The starting design is a helical minibinder of 80 residues that lays its fourth helix across a largely helical surface of its target, a Rhodobacterales sequence annotated as DNA primase and possibly representing a single domain.

Target sequence: MSRLSVALFSASLAFLSGAGSPALAESDAERAARCTGQANIVTRAVELRADGADQGTATARLEASDSGIDPKYAPSISVLVGWIYTLPVDQLTPETSIAFQTQCLGYKP

Starting design: SEEEEIRRAFEEFLAEVVPSDRPLSEEQFARLVELLRRAAAYPGLRKEIINEARDRLTPEQRELVAKAKFLVLQEMLANQ

Modelled complex:
């Protein structure tokens, strides 16, 4: 592909950063905290699946009040467990949580 | 039903993409994201879509499926 394609990609990034954000926009610090809390859930879900728990059991365990999951991120549990249970078995490693956190930090809606 | 509509749209997507030896176009990627977004309400169908993509797409195309899957995940998390 030509170098002109790269230039168009750069212009698209400028449009994203230039969009006026309402007062509800997530700050960099808020995103970092959320991505950390959600990555902890990913780590726990990977461990549960690797240990043989089915999806419903893993979800229930993490949703339990004594799970140690920060209640602020409890609404994310079912979505994250669901995602983990779609992964190939060879991705049930700590690297999955690291990759999630890296990609989470880079996602700006 | 909506589940059957999504399944048909995904089969149509595959029929277009599988004979191609090219990465997904921007339009094809957007269609895949929309299909995965709609399929989120139907876990059995979502699993079926992911399995068919794994079995029928090239490694390069599968990387874009993984990217689309992750984008939908981030959208769902952001709406909480």
């Amino acid at each position: 592909m030509s170098r002109l394609s790269v230039a168009l990609f750069s212009a698209s990034l400028a449009f994203l950063s230039g969009a006026g954000s309402p007062a509800l926009a997530e700050s960099d610090a808020e995103r970092a905290a959320r991505c950390t809390g959600q990555a902890n859930i990913v780590t726990r879900a990977v461990e549960l699946r690797a240990d043989g728990a089915d999806q419903g059991t893993a979800t229930a365990r993490l949703e339990a009040s004594d799970s140690g999951i920060d209640p602020k991120y409890a609404p994310s549990i079912s979505v994250l467990v669901g995602w983990i249970y779609t992964l190939p078995v060879d991705q049930l490693t700590p690297e999955t949580s690291i990759a999630f956190q890296t990609q989470c930090l880079g996602y700006k809606p | 039903s909506e589940e059957e509509e999504i399944r048909r749209a995904f089969e149509e997507f595959l029929a277009e993409v599988v004979p191609s030896d090219r990465p997904l176009s921007e339009e094809q990627f957007a269609r895949l994201v929309e299909l995965l977004r709609r399929a989120a309400a139907y876990p059995g169908l979502r699993k079926e879509i992911i399995n068919e993509a794994r079995d029928r797409l090239t490694p390069e195309q599968r990387e874009l499926v993984a990217k689309a899957k992750f984008l939908v995940l981030q959208e769902m998390l952001a709406n909480q």

All structures and binding changes described here are computed predictions, not measurements.

In the starting model, binder residues Phe70, Leu73, Met76 and Leu77 cover a hydrophobic patch formed by the target's Val79, Leu80, Trp83 and Phe100. Beside them, the binder's Leu71 and Gln74 rest against target Tyr107. At one end of the site, the binder's terminal Gln80 hydrogen-bonds to target Pro75 and Ser76. At the other, its Ile50 and Lys69 meet target Thr86. Each variant is built on and compared with the reference, meaning the best design so far.

The first variant, with isoleucine in place of Leu73 and glycine in place of Gln80, scores below the starting design. Isoleucine keeps the contact with target Trp83 but loses Leu80 and Phe100, while glycine gives up the hydrogen bonds at the binder's tip. Either loss could be responsible, and neither mutation is kept.

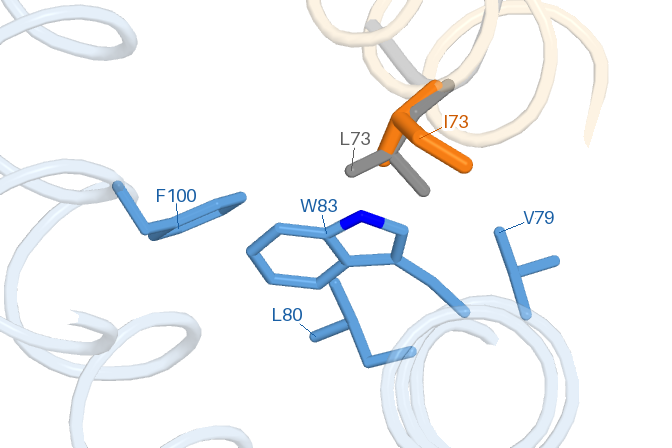
Isoleucine (orange) in place of Leu73 (gray), with target residues Val79, Leu80, Trp83 and Phe100 in blue. Throughout, dashed lines are the polar contacts of just the one model drawn; the text counts only contacts that most of the models share.

Arginine in place of Ile50, with valine in place of both Glu75 and Met76, is predicted to be very harmful. In the reference, Ile50 lies against target Thr86, Met76 covers target Val79, and Glu75 only grazes target Tyr107. The variant cannot be placed reliably on the target, so there are no new contacts to show which mutation matters.

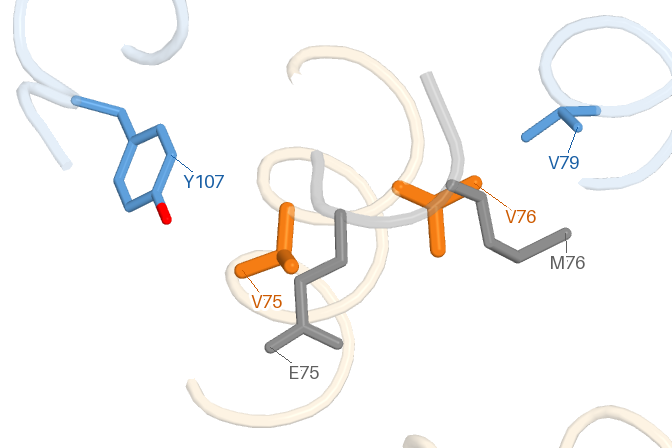
Valine in place of both Met76 and Glu75, with target Val79 and Tyr107.

With glutamine in place of Met76 and phenylalanine in place of Leu77, the design badly underperforms in silico. Leu77 normally nestles among target residues that include Val79, Leu80 and Phe100. A rigid ring may crowd that space, and polar glutamine may cover target Val79 poorly, but no dependable model of the complex emerges to test either idea.

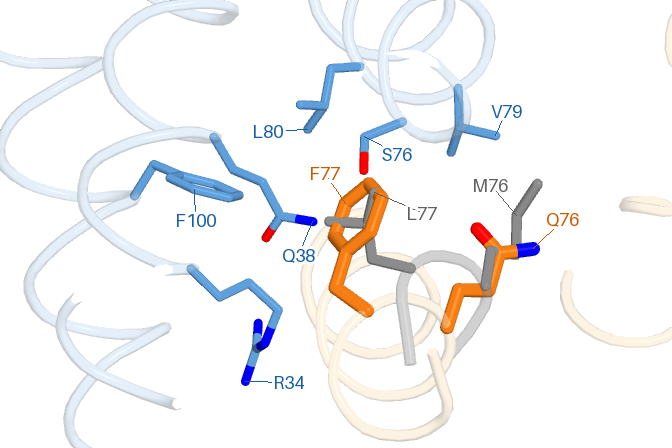
Phenylalanine in place of Leu77 and glutamine in place of Met76, with target residues including Gln38, Val79, Leu80 and Phe100.

A variant carrying histidine in place of Arg54 and leucine in place of Phe70 scores far above the reference. The arginine had no lasting partner, whereas histidine lies against target Pro88 and hydrogen-bonds to Asp90. Leucine retains the contacts with target Trp83, Phe100 and Gln103 and adds Ala99.

Neighboring contacts rearrange too. The binder's Lys47 meets target Thr86, its Asn51 bonds to that residue's backbone, and its Ile50 moves from Thr86 to Pro88. Binder Lys69 loses its bond to target Thr86, and binder Leu77 leaves target Gln38. A fuller grip by the third helix plausibly contributes to the gain, though the two mutations cannot be separated here. Both are carried into the new reference.

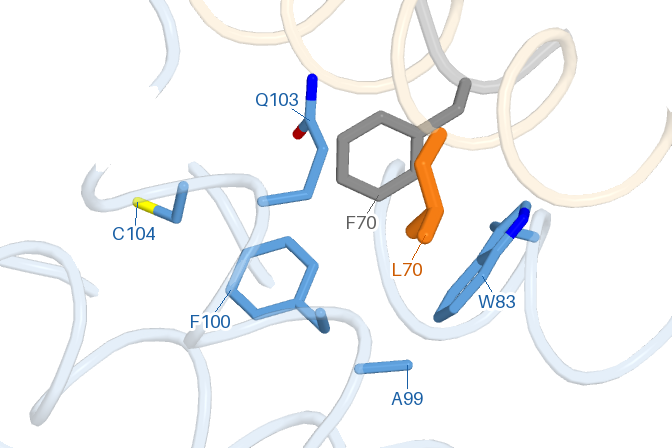
Leucine in place of Phe70, with target Trp83, Ala99, Phe100, Gln103 and Cys104.

On its own, isoleucine in place of Leu73 is predicted to be harmless, scoring about level with the reference, which stays unchanged. The side chain again keeps target Trp83 and lets go of Leu80 and Phe100. Elsewhere, binder Arg46 reaches target Thr86 and binder Gln74 bonds to target Gln103, while the bond between binder Lys69 and target Gln91 disappears. This result points toward the glycine as the first variant's liability, although the background has since changed.

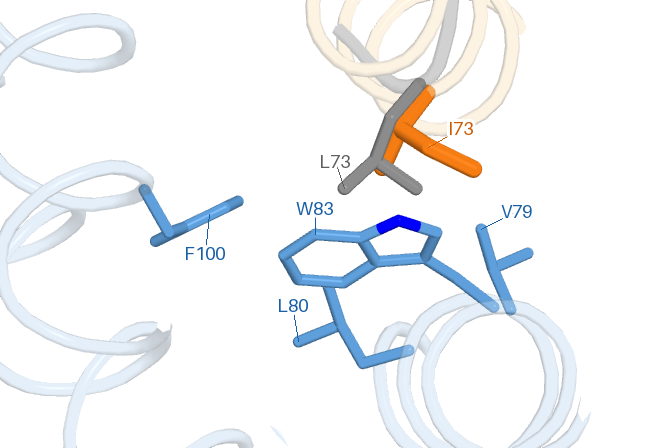
Isoleucine in place of Leu73, beside target Val79, Leu80, Trp83 and Phe100.

Alanine in place of Leu73 scores far below the reference. Like isoleucine, it touches only target Trp83, but its lone methyl group fills much less space. The third helix also slips: Lys47 and Asn51 lose target Thr86, and Ile50 falls back from target Pro88 to Thr86. Position 73 appears to need hydrophobic bulk more than leucine's exact shape.

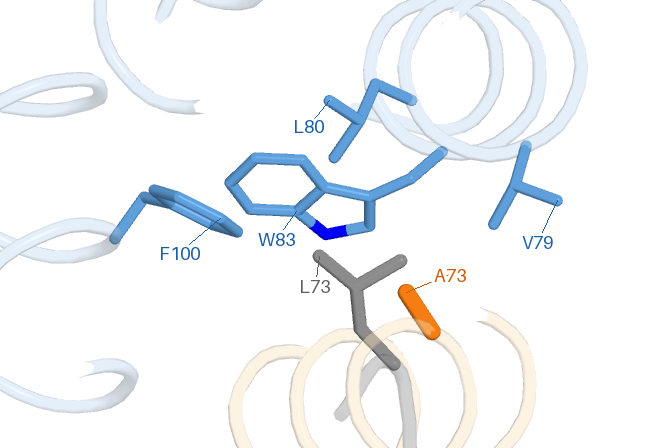
Alanine in place of Leu73, with target Val79, Leu80, Trp83 and Phe100.

Combining valine in place of Ile50, lysine in place of Leu70 and tyrosine in place of Leu73 is predicted to be severely harmful. The original isoleucine meets target Pro88, and both leucines sit on target Trp83 and Phe100. A charge and a large ring probably fit this nonpolar patch badly, but the variant's placement is too uncertain to assign blame.

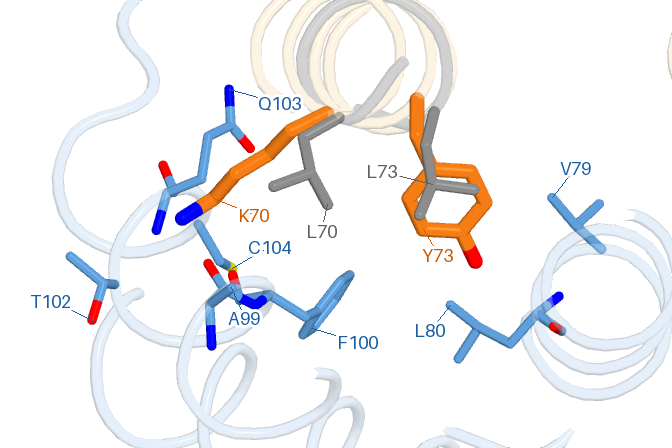
Tyrosine in place of Leu73 and lysine in place of Leu70, overlaid on the reference pose near target Val79, Leu80, Ala99, Phe100 and Gln103.

Methionine in place of His54 underperforms in silico by a wide margin. It replaces neither the packing against target Pro88 nor the hydrogen bond to Asp90, and the binder's Lys47, Ile50 and Asn51 lose their contacts as well. This single mutation shows that position 54 matters. A compact ring that can donate a hydrogen bond to a carboxylate seems to fasten the third helix to the target loop, a bond methionine cannot make.

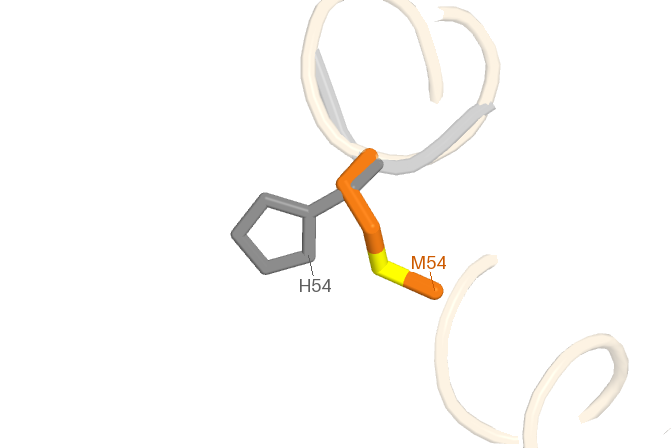
Methionine in place of His54, with the reference binder overlaid on the variant's pose and no target residue near enough to draw.

With histidine in place of Pro43, the design scores about the same as the reference, and the mutation is not kept. Proline only brushes target Thr86, whereas histidine hydrogen-bonds to target Gln55. Binder His54 adds packing against target Asp90, and binder Lys69 loses its bond to target Gln91. A new hydrogen bond at the rim may be worth little because water competes for the same groups.

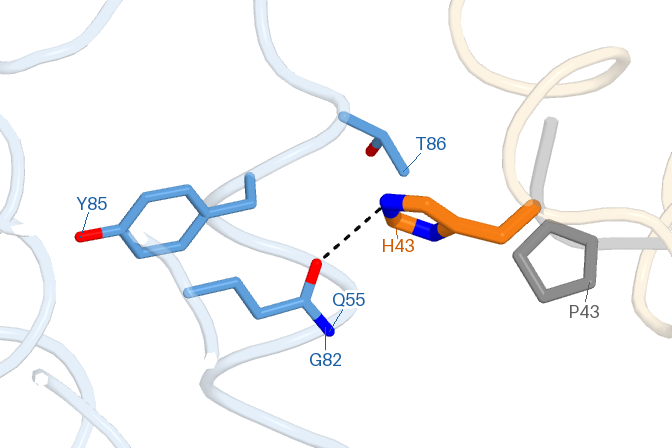
Histidine in place of Pro43, with target Gln55, Gly82, Tyr85 and Thr86.

Restoring phenylalanine in place of Leu70, together with isoleucine in place of Glu75, is predicted to be very harmful. Position 70 loses target Ala99, position 75 loses target Tyr107, and the binder's Lys47, Ile50 and Asn51 release target Thr86 and Pro88. New contacts elsewhere, including binder Arg46 on Thr86, do not compensate. The pattern suggests that leucine seats the binder better than phenylalanine does, but the mutation at 75 may share the blame.

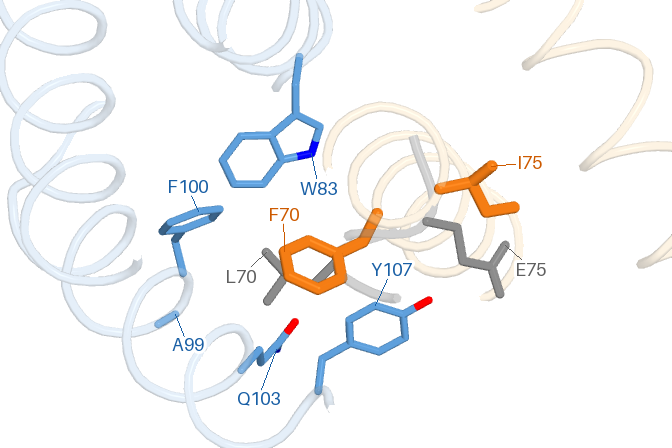
Phenylalanine in place of Leu70 and isoleucine in place of Glu75, with target Trp83, Ala99, Phe100, Gln103 and Tyr107.

A variant with valine in place of Leu70 and glutamate in place of Leu77 scores far below the reference. Both leucines normally press on target Phe100 and its neighbors, and without them no trustworthy binding arrangement is found. Valine may be too short, and burying a carboxylate among nonpolar groups is generally costly.

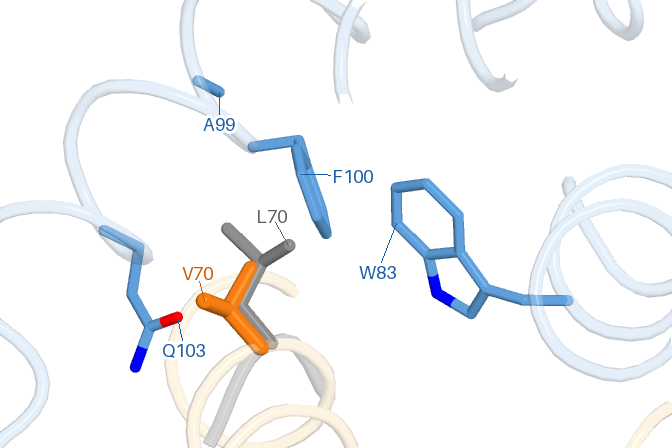
Valine in place of Leu70, overlaid on the reference pose with target Trp83, Ala99, Phe100 and Gln103.

Phenylalanine in place of Gln74 underperforms in silico. The ring keeps glutamine's contacts with target Cys104 and Tyr107 and adds Phe100 and Gln103. Across the interface, however, the binder's Lys47, Ile50 and Asn51 lose their hold on target Thr86 and Pro88. The added bulk may shift the whole binder, so that richer packing in one place costs more in another.

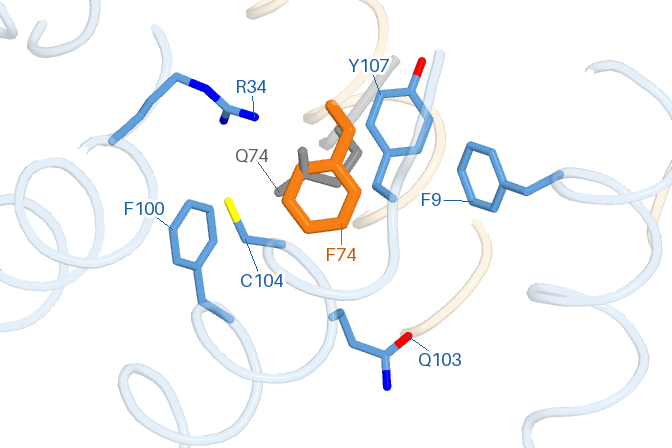
Phenylalanine in place of Gln74, with target residues including Phe100, Gln103, Cys104 and Tyr107.

Together, glycine in place of Asp21, leucine in place of Ala66 and isoleucine in place of Leu73 are predicted to be helpful, and all three enter the reference. Position 21 lies in a binder loop and has no stable target contact before or after. Leu66 just reaches target Ala99, Ile73 again keeps only target Trp83, and binder Arg46 settles on target Thr86. Since isoleucine alone was neutral, the other mutations probably contribute, but the contacts do not clearly explain the gain.

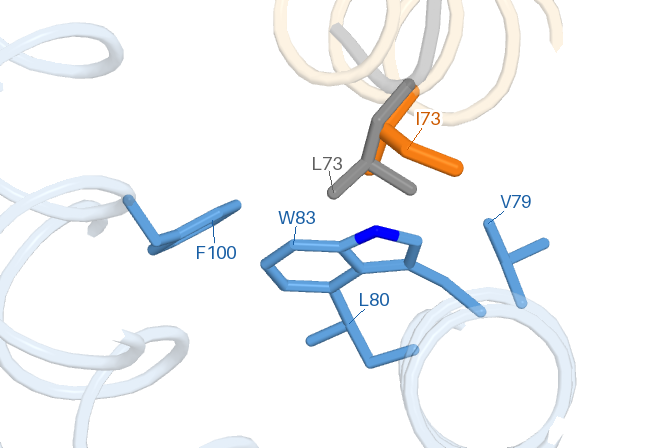
Isoleucine in place of Leu73, shown with target Val79, Leu80, Trp83 and Phe100.

Putting lysine in place of each of Arg46, Leu71 and Gln80 gives a variant that scores far below this reference. Position 46 leaves target Thr86, position 71 trades packing on target Tyr107 for a glancing touch of Gln103, and position 80 loses its bond to the backbone of target Pro75. The bond from binder Asn51 to target Thr86 also breaks. None of the lysines takes over its predecessor's role, so the damage may be cumulative.

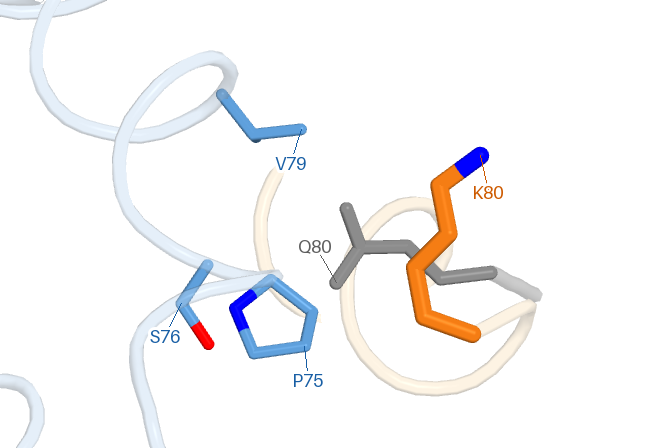
Lysine in place of Gln80, with target Pro75, Ser76 and Val79.

The combination of leucine in place of Asn51, arginine in place of Lys67 and tyrosine in place of Leu70 underperforms in silico. Leu51 rests on target Pro88 but cannot reproduce asparagine's hydrogen bond to the Thr86 backbone. Position 67 stays out of steady contact. Tyr70 keeps leucine's partners and adds a bond to the backbone of target Thr96. The lost bond at 51 or the larger ring at 70 could outweigh these additions.

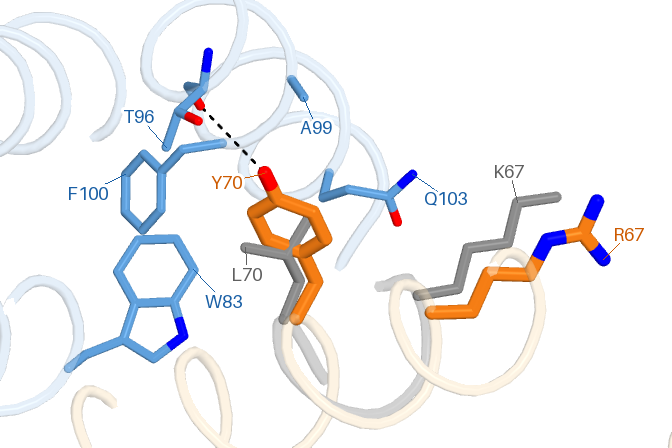
Tyrosine in place of Leu70 and arginine in place of Lys67, with target Trp83, Thr96, Ala99, Phe100 and Gln103.

Glutamine in place of Lys69 outperforms the reference in silico and is carried forward. Lysine hydrogen-bonds to Gln91 in the target loop, whereas glutamine bonds to target Trp83, in the hydrophobic patch. Binder Gln80 also gains packing against target Pro75. A neutral amide can accept a hydrogen bond from the indole NH and is easier to bury than a charged amine, which may explain the improvement.

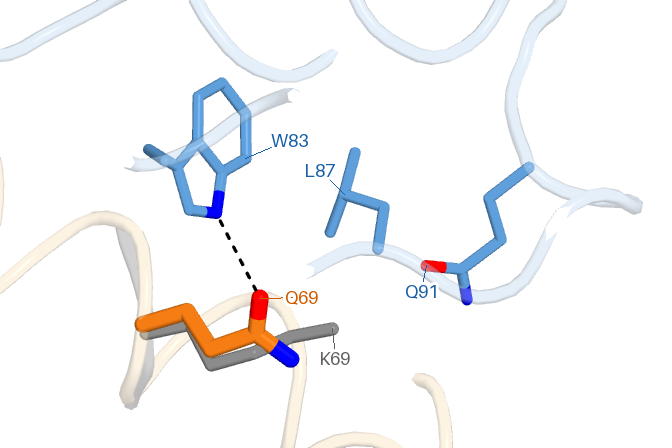
Glutamine in place of Lys69, with target Trp83, Leu87 and Gln91.

Arginine in place of Lys47, glutamate in place of Leu70 and alanine in place of Ile73 are jointly predicted to be very harmful. Arginine, like lysine, touches target Thr86 and sits near the positive charge of target Arg49. Glutamate bonds to the backbone of target Phe100 but loses Ala99, alanine loses target Val79, and binder Asn51 parts from target Thr86 and Pro88. Added charge and reduced bulk over the hydrophobic patch are the likely causes, in keeping with the earlier result for alanine alone.

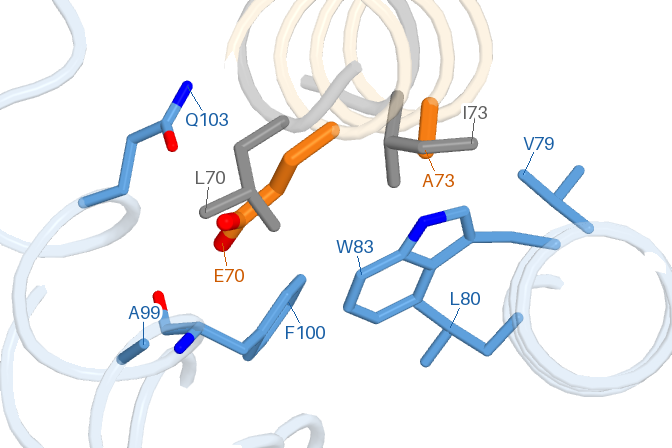
Glutamate in place of Leu70 and alanine in place of Ile73, with target Val79, Leu80, Trp83, Ala99, Phe100 and Gln103.

The best design overall is therefore the variant that introduces Gln69, which also carries Gly21, His54, Leu66, Leu70 and Ile73. It scores far above the starting design, and its interface is predicted with confidence.

Final design: SEEEEIRRAFEEFLAEVVPSGRPLSEEQFARLVELLRRAAAYPGLRKEIINEAHDRLTPEQRELVLKAQLLVIQEMLANQ

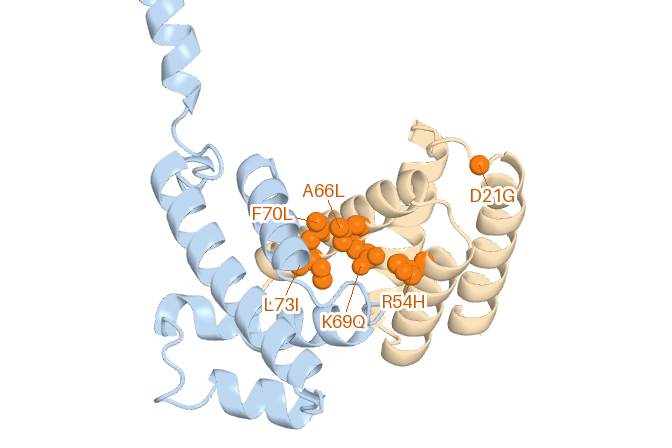
The whole final complex, with the target in pale blue, the binder in pale orange and the side chains that differ from the start as orange spheres.

Against this target, the predictions favor a helix that covers the patch around target Val79, Trp83 and Phe100 with medium-sized nonpolar side chains: leucine at binder position 70, leucine or isoleucine at 73, methionine at 76 and leucine at 77. The evidence for 70, 76 and 77 comes only from combined mutations. Around this core, the favored binder has Gln69 bonding to target Trp83, Leu71 and Gln74 against target Tyr107, and Gln80 reaching the backbone of target Pro75. They also favor a second foothold on the binder's third helix, where His54 engages target Pro88 and Asp90, Asn51 bonds to the target Thr86 backbone, and the binder's Arg46, Lys47 and Ile50 gather around that threonine.

The predictions disfavor alanine at binder position 73, methionine at 54 and phenylalanine at 74, as well as the combinations that bring charges or aromatic rings into the core. Above all, they reward keeping both helices seated, since extra contacts on the fourth helix do not appear to repay a loosened grip by the third.